A cysteine flanked by acidic and hydrophobic side chains marks the helical binding site on this target, a DUF3077 domain-containing protein from Enterobacterales. The binder is a 91-residue minibinder. All structures and binding effects here are computed, not measured, and may be mistaken.

Target sequence: MTEMNQTPTDSSISIFRNLIADLQFCKLSDIQLCDLSAVAQESAEGLCHGLLYLAESLENGEQSSTSSRVQIIAWLKASAHVLPALLELSEQANNHLLQMHEEHVYPS

Starting binder: SRMRRALERIYRETERLKDRRIAELAAAGSASEADLAAVSAAKRILNFLRVTLPAGASPETMMGLLKRFVGRYRDSPSPTLQRIVAMVEAQ

A model of the two together, with the target as the first chain:
Amino acid sequence: MTEMNQTPTDSSISIFRNLIADLQFCKLSDIQLCDLSAVAQESAEGLCHGLLYLAESLENGEQSSTSSRVQIIAWLKASAHVLPALLELSEQANNHLLQMHEEHVYPS
Amino acid sequence: SRMRRALERIYRETERLKDRRIAELAAAGSASEADLAAVSAAKRILNFLRVTLPAGASPETMMGLLKRFVGRYRDSPSPTLQRIVAMVEAQ
């Protein structure tokens, strides 16, 4: 199985972002938030490395079958949808982690 | 504060050790799964420090959380990661 086998082409960035917006970060421990932030950042980095690898392969003139081109296009579309969501996930996890450890005198 | 300076030292040393290890692996032309895991762990430690050092959170609280976070890596076979963990736990 290559990487993120669950890169559904039907998923839009708005669906994924809505799911992220519904995450109950307050139920995660500080360690879980650290992990979430780091893994989201790592995943985004991995996708970017995959994009670079693909670009180098195309630049070297490696030709692929029609079926491979369809898969490449699907992967590019999925990456374009998932990358911004991973970065948003990392940012939201970071923000919540900082809020948990911020000194407040005013409960909201 | 003394604890904030300690966190800053840990950041710099972790970054230096990670960069050195990446350069070694690049020169060798290969990396084991354990090597990649150790580099990943170092990046996660740096991500924690990158997020927390500029914030207004208490350095003492952040050091305590860092110690809990790195404790999971205590048994790593990586000498690089073992050095990072030891440096944090010595605080």

Every swap is made in the binder, on the running best, and carries forward only where stated.

## Trial 1

Problem: Binder Val51, in helix 2, rests against target Asn94 and Leu98. Does V51L leave predicted binding better or worse than the start?

Solution: Worse. No reliable bound arrangement emerges, which suggests limited room for a longer side chain.

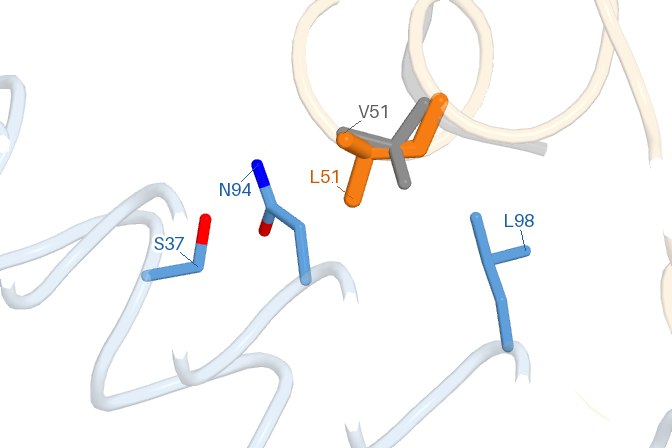
V51L beside target Ser37, Asn94 and Leu98, with the old side chain gray, the new one orange and target residues blue. Only one of the repeated predictions is pictured each time, with dashes for its possible hydrogen bonds; the text follows the consensus of the predictions, so the two can differ.

## Trial 2

Problem: In binder helix 3, Thr61 meets target His101, and Phe69 covers target Ile31 and Cys34. Are T61Q and F69L together good or bad for predicted binding?

Solution: Good, and both carry forward. Gln61 only grazes His101, while Leu69 keeps the Ile31 contact. Leucine may fit this hydrophobic patch more easily, but the contacts do not explain the gain, and neither swap can claim it alone.

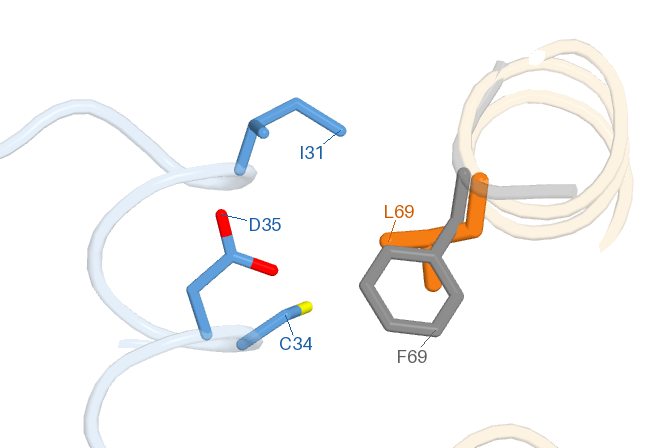
F69L beside target Ile31, Cys34 and Asp35.

## Trial 3

Problem: Binder Thr52 in helix 2 brushes target Leu97 and Leu98, and Arg72 in helix 3 forms a salt bridge with target Asp35. What do T52L and R72F do to predicted affinity?

Solution: They lower it sharply, leaving the binder's placement uncertain. Phenylalanine cannot pair with a carboxylate, and leucine may crowd its neighbours, so either could be responsible.

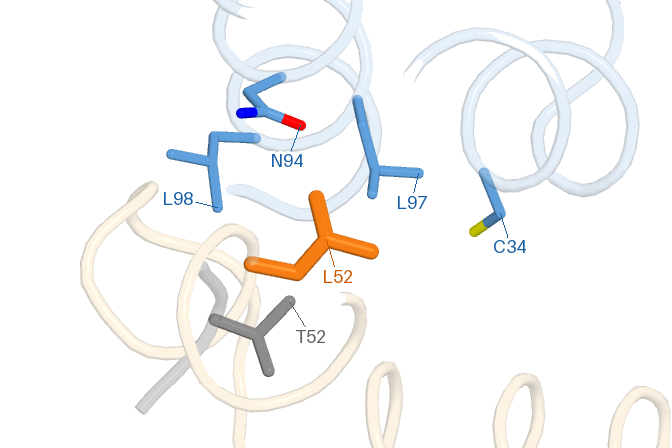
T52L, overlaid on the earlier pose, with target Cys34, Asn94, Leu97 and Leu98.

## Trial 4

Problem: Binder Asn47, in helix 2, hydrogen-bonds to target Ser37, while Arg72 pairs with target Asp35. Do N47V and R72E damage the interface?

Solution: Yes, binding is predicted to suffer badly, and no dependable complex emerges. Valine's side chain cannot hydrogen-bond, and glutamate probably repels Asp35.

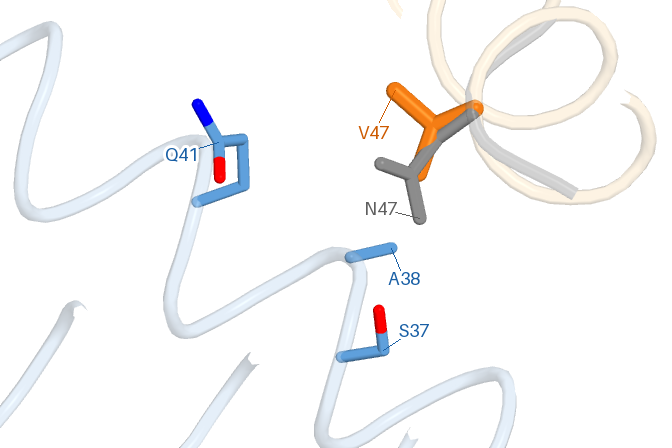
N47V, overlaid on the earlier pose, with target Ser37, Ala38 and Gln41.

## Trial 5

Problem: Binder Leu65, in helix 3, now nestles against target Asp30, Ile31 and Cys34. With L65A, would the binder be expected to hold on more firmly?

Solution: No, far less firmly in the prediction. Ala65 scarcely reaches Asp30, binder Phe48 shifts from target Cys34 to His101, and binder Arg68 leaves target Ile31. New hydrogen bonds from binder Ser40 and Asn47 to target Glu42 and Asn94, respectively, do not compensate. A methyl group seems too small to support this part of the interface.

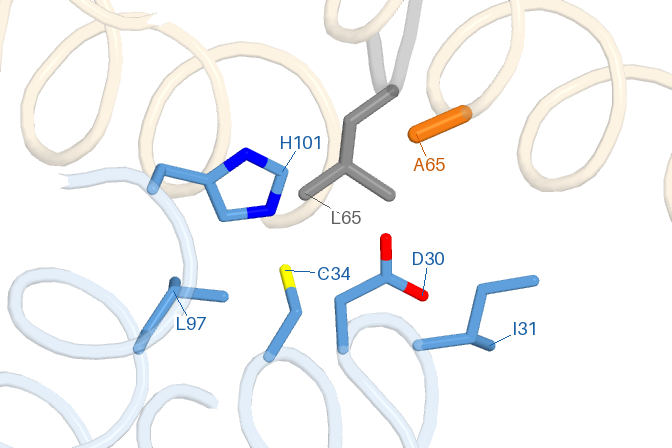
L65A among target Asp30, Ile31, Cys34, Leu97 and His101.

## Trial 6

Problem: Binder Arg44, in helix 2, lies against target Ala38 and Glu42, forming a salt bridge with the latter. Assume R44K is introduced. Is binding predicted to drop?

Solution: No, it is predicted to stay about level, and the swap is not kept. Lys44 retains Ala38 but loses the bridge, while binder Ser40 gains a hydrogen bond to Glu42. That bridge appears dispensable.

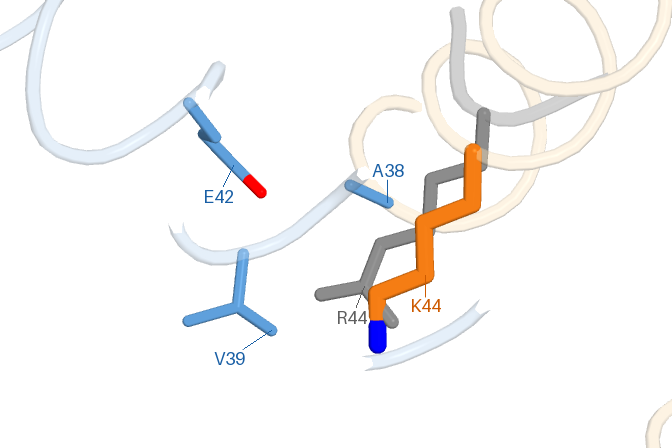
R44K beside target Ala38, Val39 and Glu42.

## Trial 7

Problem: In binder helix 2, Asn47 bonds to target Ser37 and Ala55 sits against target Leu98. Do N47K and A55G leave predicted binding better or worse than the running best?

Solution: Far worse, with no clear docking position. Lysine may be too long for the Ser37 bond, while glycine removes a packing methyl group and may loosen the helix.

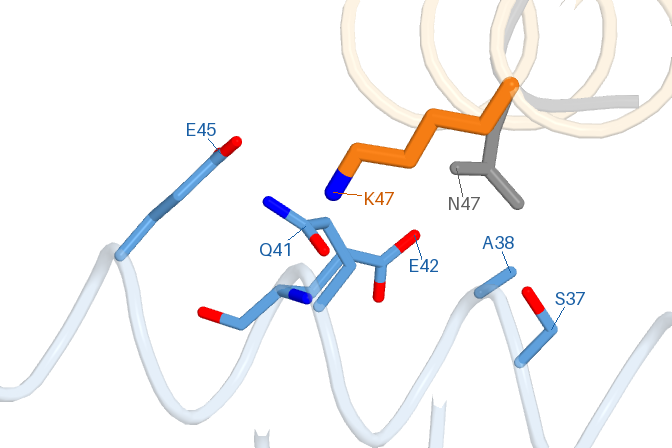
N47K, overlaid on the earlier pose, with target Ser37, Ala38, Gln41, Glu42 and Glu45.

## Trial 8

Problem: N47S alone shortens the binder's hydrogen-bond partner for target Ser37 while keeping it polar. Is that good or bad for predicted binding?

Solution: Very bad. Ser47 loses the bond and only skims target Gln41. Polarity alone seems insufficient, so the reach and geometry of asparagine's amide probably matter.

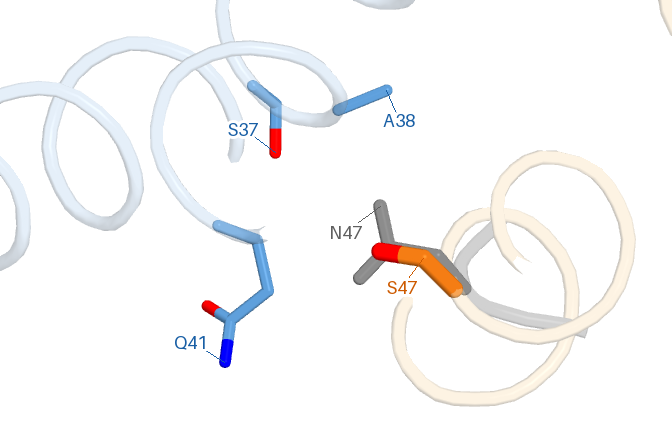
N47S beside target Ser37, Ala38 and Gln41.

## Trial 9

Problem: Binder Arg44 contacts target Ala38 and bridges to Glu42, while Ala57, in a binder loop, lightly touches target Leu98, His101 and Glu103. What do R44G and A57T do to predicted affinity?

Solution: They raise it, and both join the running best. Gly44 just grazes Ala38, Thr57 brushes Leu98, and binder Ser40 gains a hydrogen bond to Glu42. That bond also appears with R44K, so it hardly explains the gain. Less bulk at 44 may help the helix settle, or threonine may favor a useful loop shape.

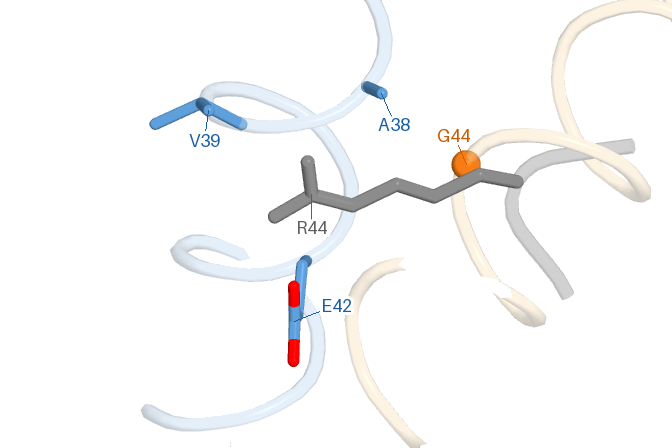
R44G beside target Ala38, Val39 and Glu42.

## Trial 10

Problem: Binder Asn47 now touches target Ala38 as well as bonding to Ser37. Does N47R damage the interface?

Solution: Yes, predicted binding suffers greatly, and the binder cannot be placed reliably. A long, charged arginine probably cannot fit where the compact amide does.

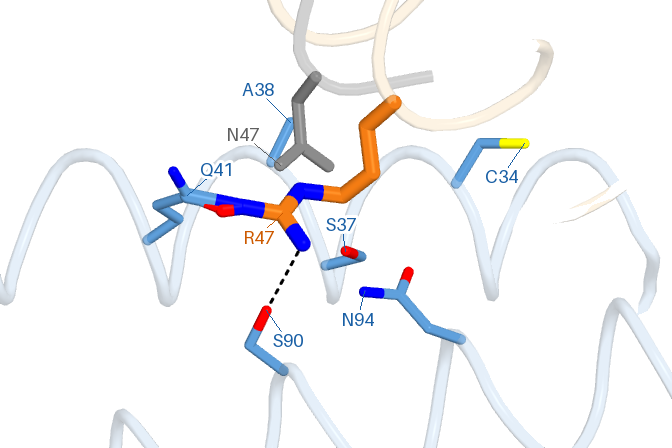
N47R among target Cys34, Ser37, Ala38, Gln41, Ser90 and Asn94.

## Trial 11

Problem: Binder Ala55 presses on target Leu98, which binder Thr57 also brushes. With A55M and T57D, would the modelled binder hold on more firmly?

Solution: No, much less firmly, with no settled geometry predicted. Methionine may overfill a close contact, and aspartate may be poorly tolerated beside a hydrophobic leucine.

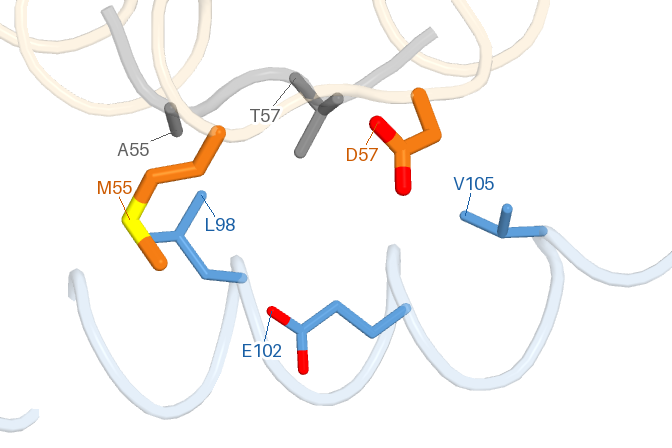
A55M and T57D near target Leu98, Glu102 and Val105.

## Trial 12

Problem: Binder Ala55 contacts target Leu98, and Arg72 bridges to target Asp35. Assume A55T and R72E are introduced. Is binding predicted to drop?

Solution: Yes, it is predicted to drop steeply, and the contacts become uncertain. Both variants carrying R72E fare badly, consistent with charge repulsion, although branched threonine could also disturb the helix.

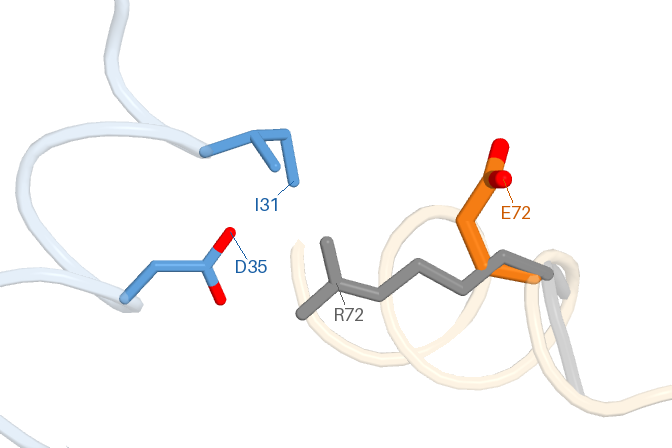
R72E, overlaid on the earlier pose, with target Ile31 and Asp35.

## Trial 13

Problem: Binder Lys43, in helix 2, lies along target Glu42 in a salt bridge, and Asn47 engages target Ser37 and Ala38. Do K43R and N47M leave predicted binding better or worse?

Solution: Much worse, without a credible bound structure. Arginine preserves the charge, whereas methionine gives up the amide. The earlier swaps at 47 make N47M the likelier cause, though it is not isolated here.

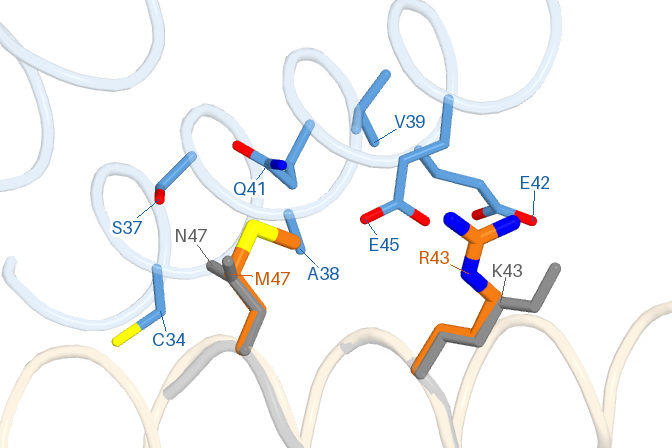
N47M and K43R, overlaid on the earlier pose, with target residues including Ser37, Ala38 and Glu42.

## Trial 14

Problem: Binder Gln61, in helix 3, makes only glancing contact with target His101. Is Q61W good or bad for predicted binding?

Solution: Good, and it carries forward. Trp61 spreads across target Leu97, His101 and His104. Binder Ser58 gains a backbone hydrogen bond to His101 and Leu69 reaches target Cys34, although Val51 loses target Leu98. The broad indole ring likely buries surface that glutamine leaves open.

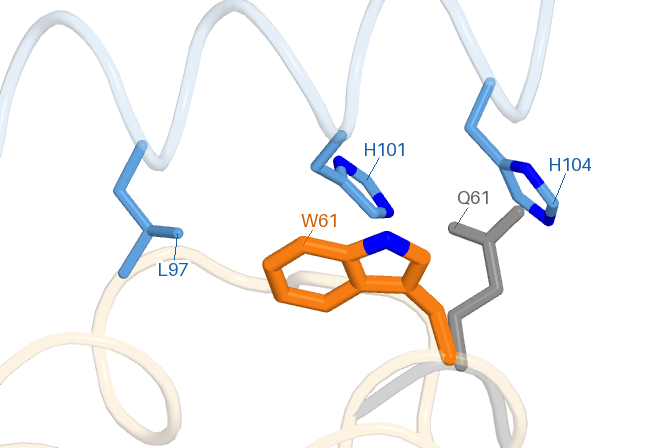
Q61W beside target Leu97, His101 and His104.

## Trial 15

Problem: Binder Leu65 sits against target Asp30, Ile31 and Cys34, while Pro77, in a binder loop, has no lasting target contact. What do L65V and P77S do to predicted affinity?

Solution: They leave it about unchanged, and neither is kept. Val65 touches the same residues only lightly, and Ser77 also lacks a steady partner. Valine may retain enough hydrophobic bulk where alanine does not, though the surrounding design has changed since that trial.

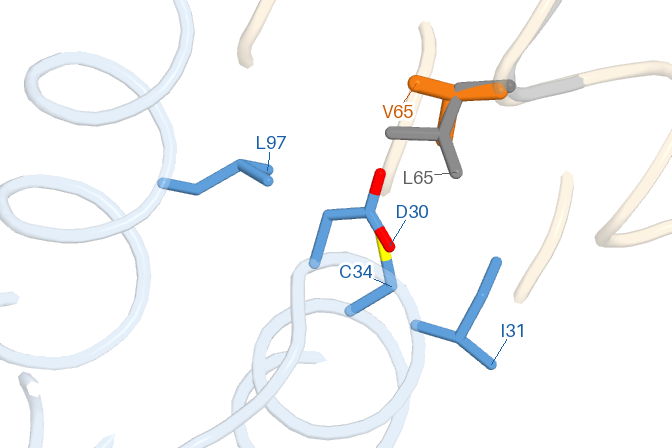
L65V among target Asp30, Ile31, Cys34 and Leu97.

## Trial 16

Problem: Binder Trp61 covers target Leu97, His101 and His104, and Leu69 meets target Ile31 and Cys34. Do W61Y and L69E damage the interface?

Solution: Yes, binding is expected to suffer severely, and no convincing complex appears. Glutamate probably brings an unwelcome charge to a hydrophobic patch bordered by acids, and tyrosine offers a smaller ring. Their shares cannot be separated.

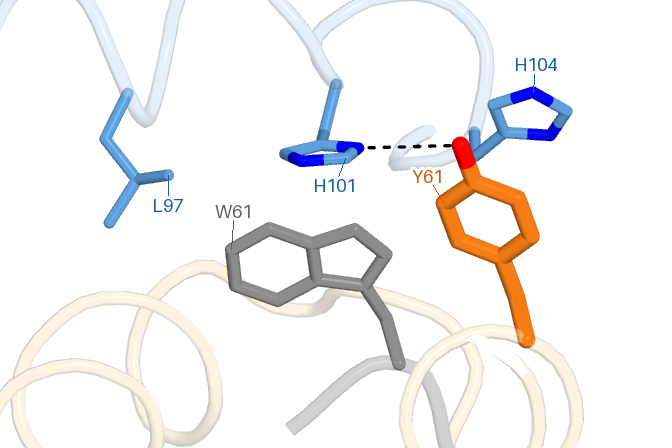
W61Y beside target Leu97, His101 and His104.

## Trial 17

Problem: Binder Ser40, in helix 2, hydrogen-bonds to target Glu42, and Arg72 pairs with target Asp35. With S40A and R72Q, would the binder be predicted to hold on more firmly?

Solution: No, its predicted grip weakens. Ala40 has no steady contact, Gln72 merely brushes target Ile31 and Asp35, and binder Leu69 loses target Cys34. Giving up polar links to both acids plausibly accounts for the decline.

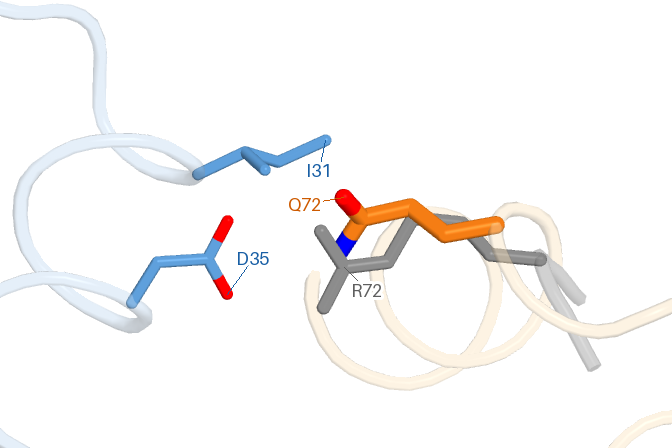
R72Q beside target Ile31 and Asp35.

## Trial 18

Problem: Binder Val51 touches target Asn94, while Arg68, in helix 3, bridges to target Asp30 and leans on Ile31. Assume V51E and R68W are introduced. Is binding predicted to drop?

Solution: Yes, a large drop is predicted, with the docking unresolved. Tryptophan cannot replace the salt bridge, and glutamate may bury a charge in valine's small space.

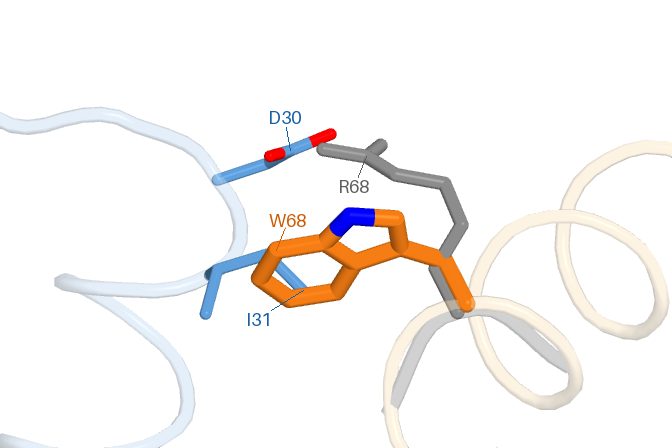
R68W, overlaid on the earlier pose, with target Asp30 and Ile31.

## Trial 19

Problem: Binder Lys43 and Arg72 form salt bridges with target Glu42 and Asp35, respectively. Do K43L and R72Q leave predicted binding better or worse than the running best?

Solution: Far worse, with no trustworthy placement. Both swaps remove a positive charge. The fall exceeds that for S40A with R72Q, suggesting that Lys43 matters more than Ser40.

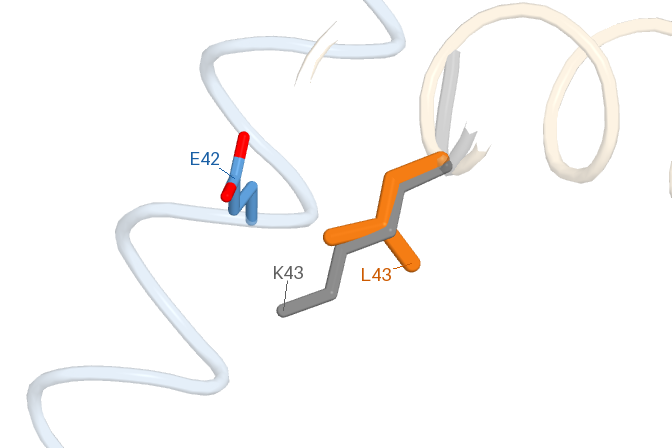
K43L, overlaid on the earlier pose, with target Glu42.

## What the target wants

The overall best is the design from trial 14. It differs from the start by R44G, A57T, T61W and F69L, and is predicted to bind far better, through a well-defined interface.

Final binder: SRMRRALERIYRETERLKDRRIAELAAAGSASEADLAAVSAAKGILNFLRVTLPAGTSPEWMMGLLKRLVGRYRDSPSPTLQRIVAMVEAQ

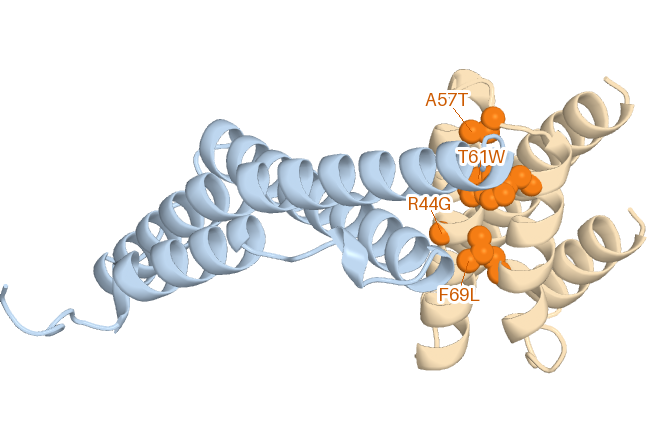
The final complex, with the target pale blue, the binder pale orange and side chains that differ from the start as orange spheres.

The predictions favor a hydrophobic centre edged with positive charges. In binder helix 3, they favor tryptophan at 61 against target Leu97, His101 and His104, the only gain traced to a single swap. Aliphatic side chains at 65 and 69 suit target Ile31 and Cys34, with leucine at both and valine apparently tolerated at 65. Binder Phe48, never varied, also contacts Cys34. Binder Lys43, Arg68 and Arg72 pair with target Glu42, Asp30 and Asp35, respectively, although the evidence for each comes from paired swaps.

In binder helix 2, the predictions strongly favor asparagine at 47, bonded to target Ser37. They also lean toward serine at 40 and compact valine and alanine at 51 and 55, while position 44 needs no salt bridge. They argue against replacing Asn47, enlarging Val51 or shrinking Leu65 to alanine and, less directly, against removing the positive charges at 43, 68 and 72 or placing acids opposite this already acidic site.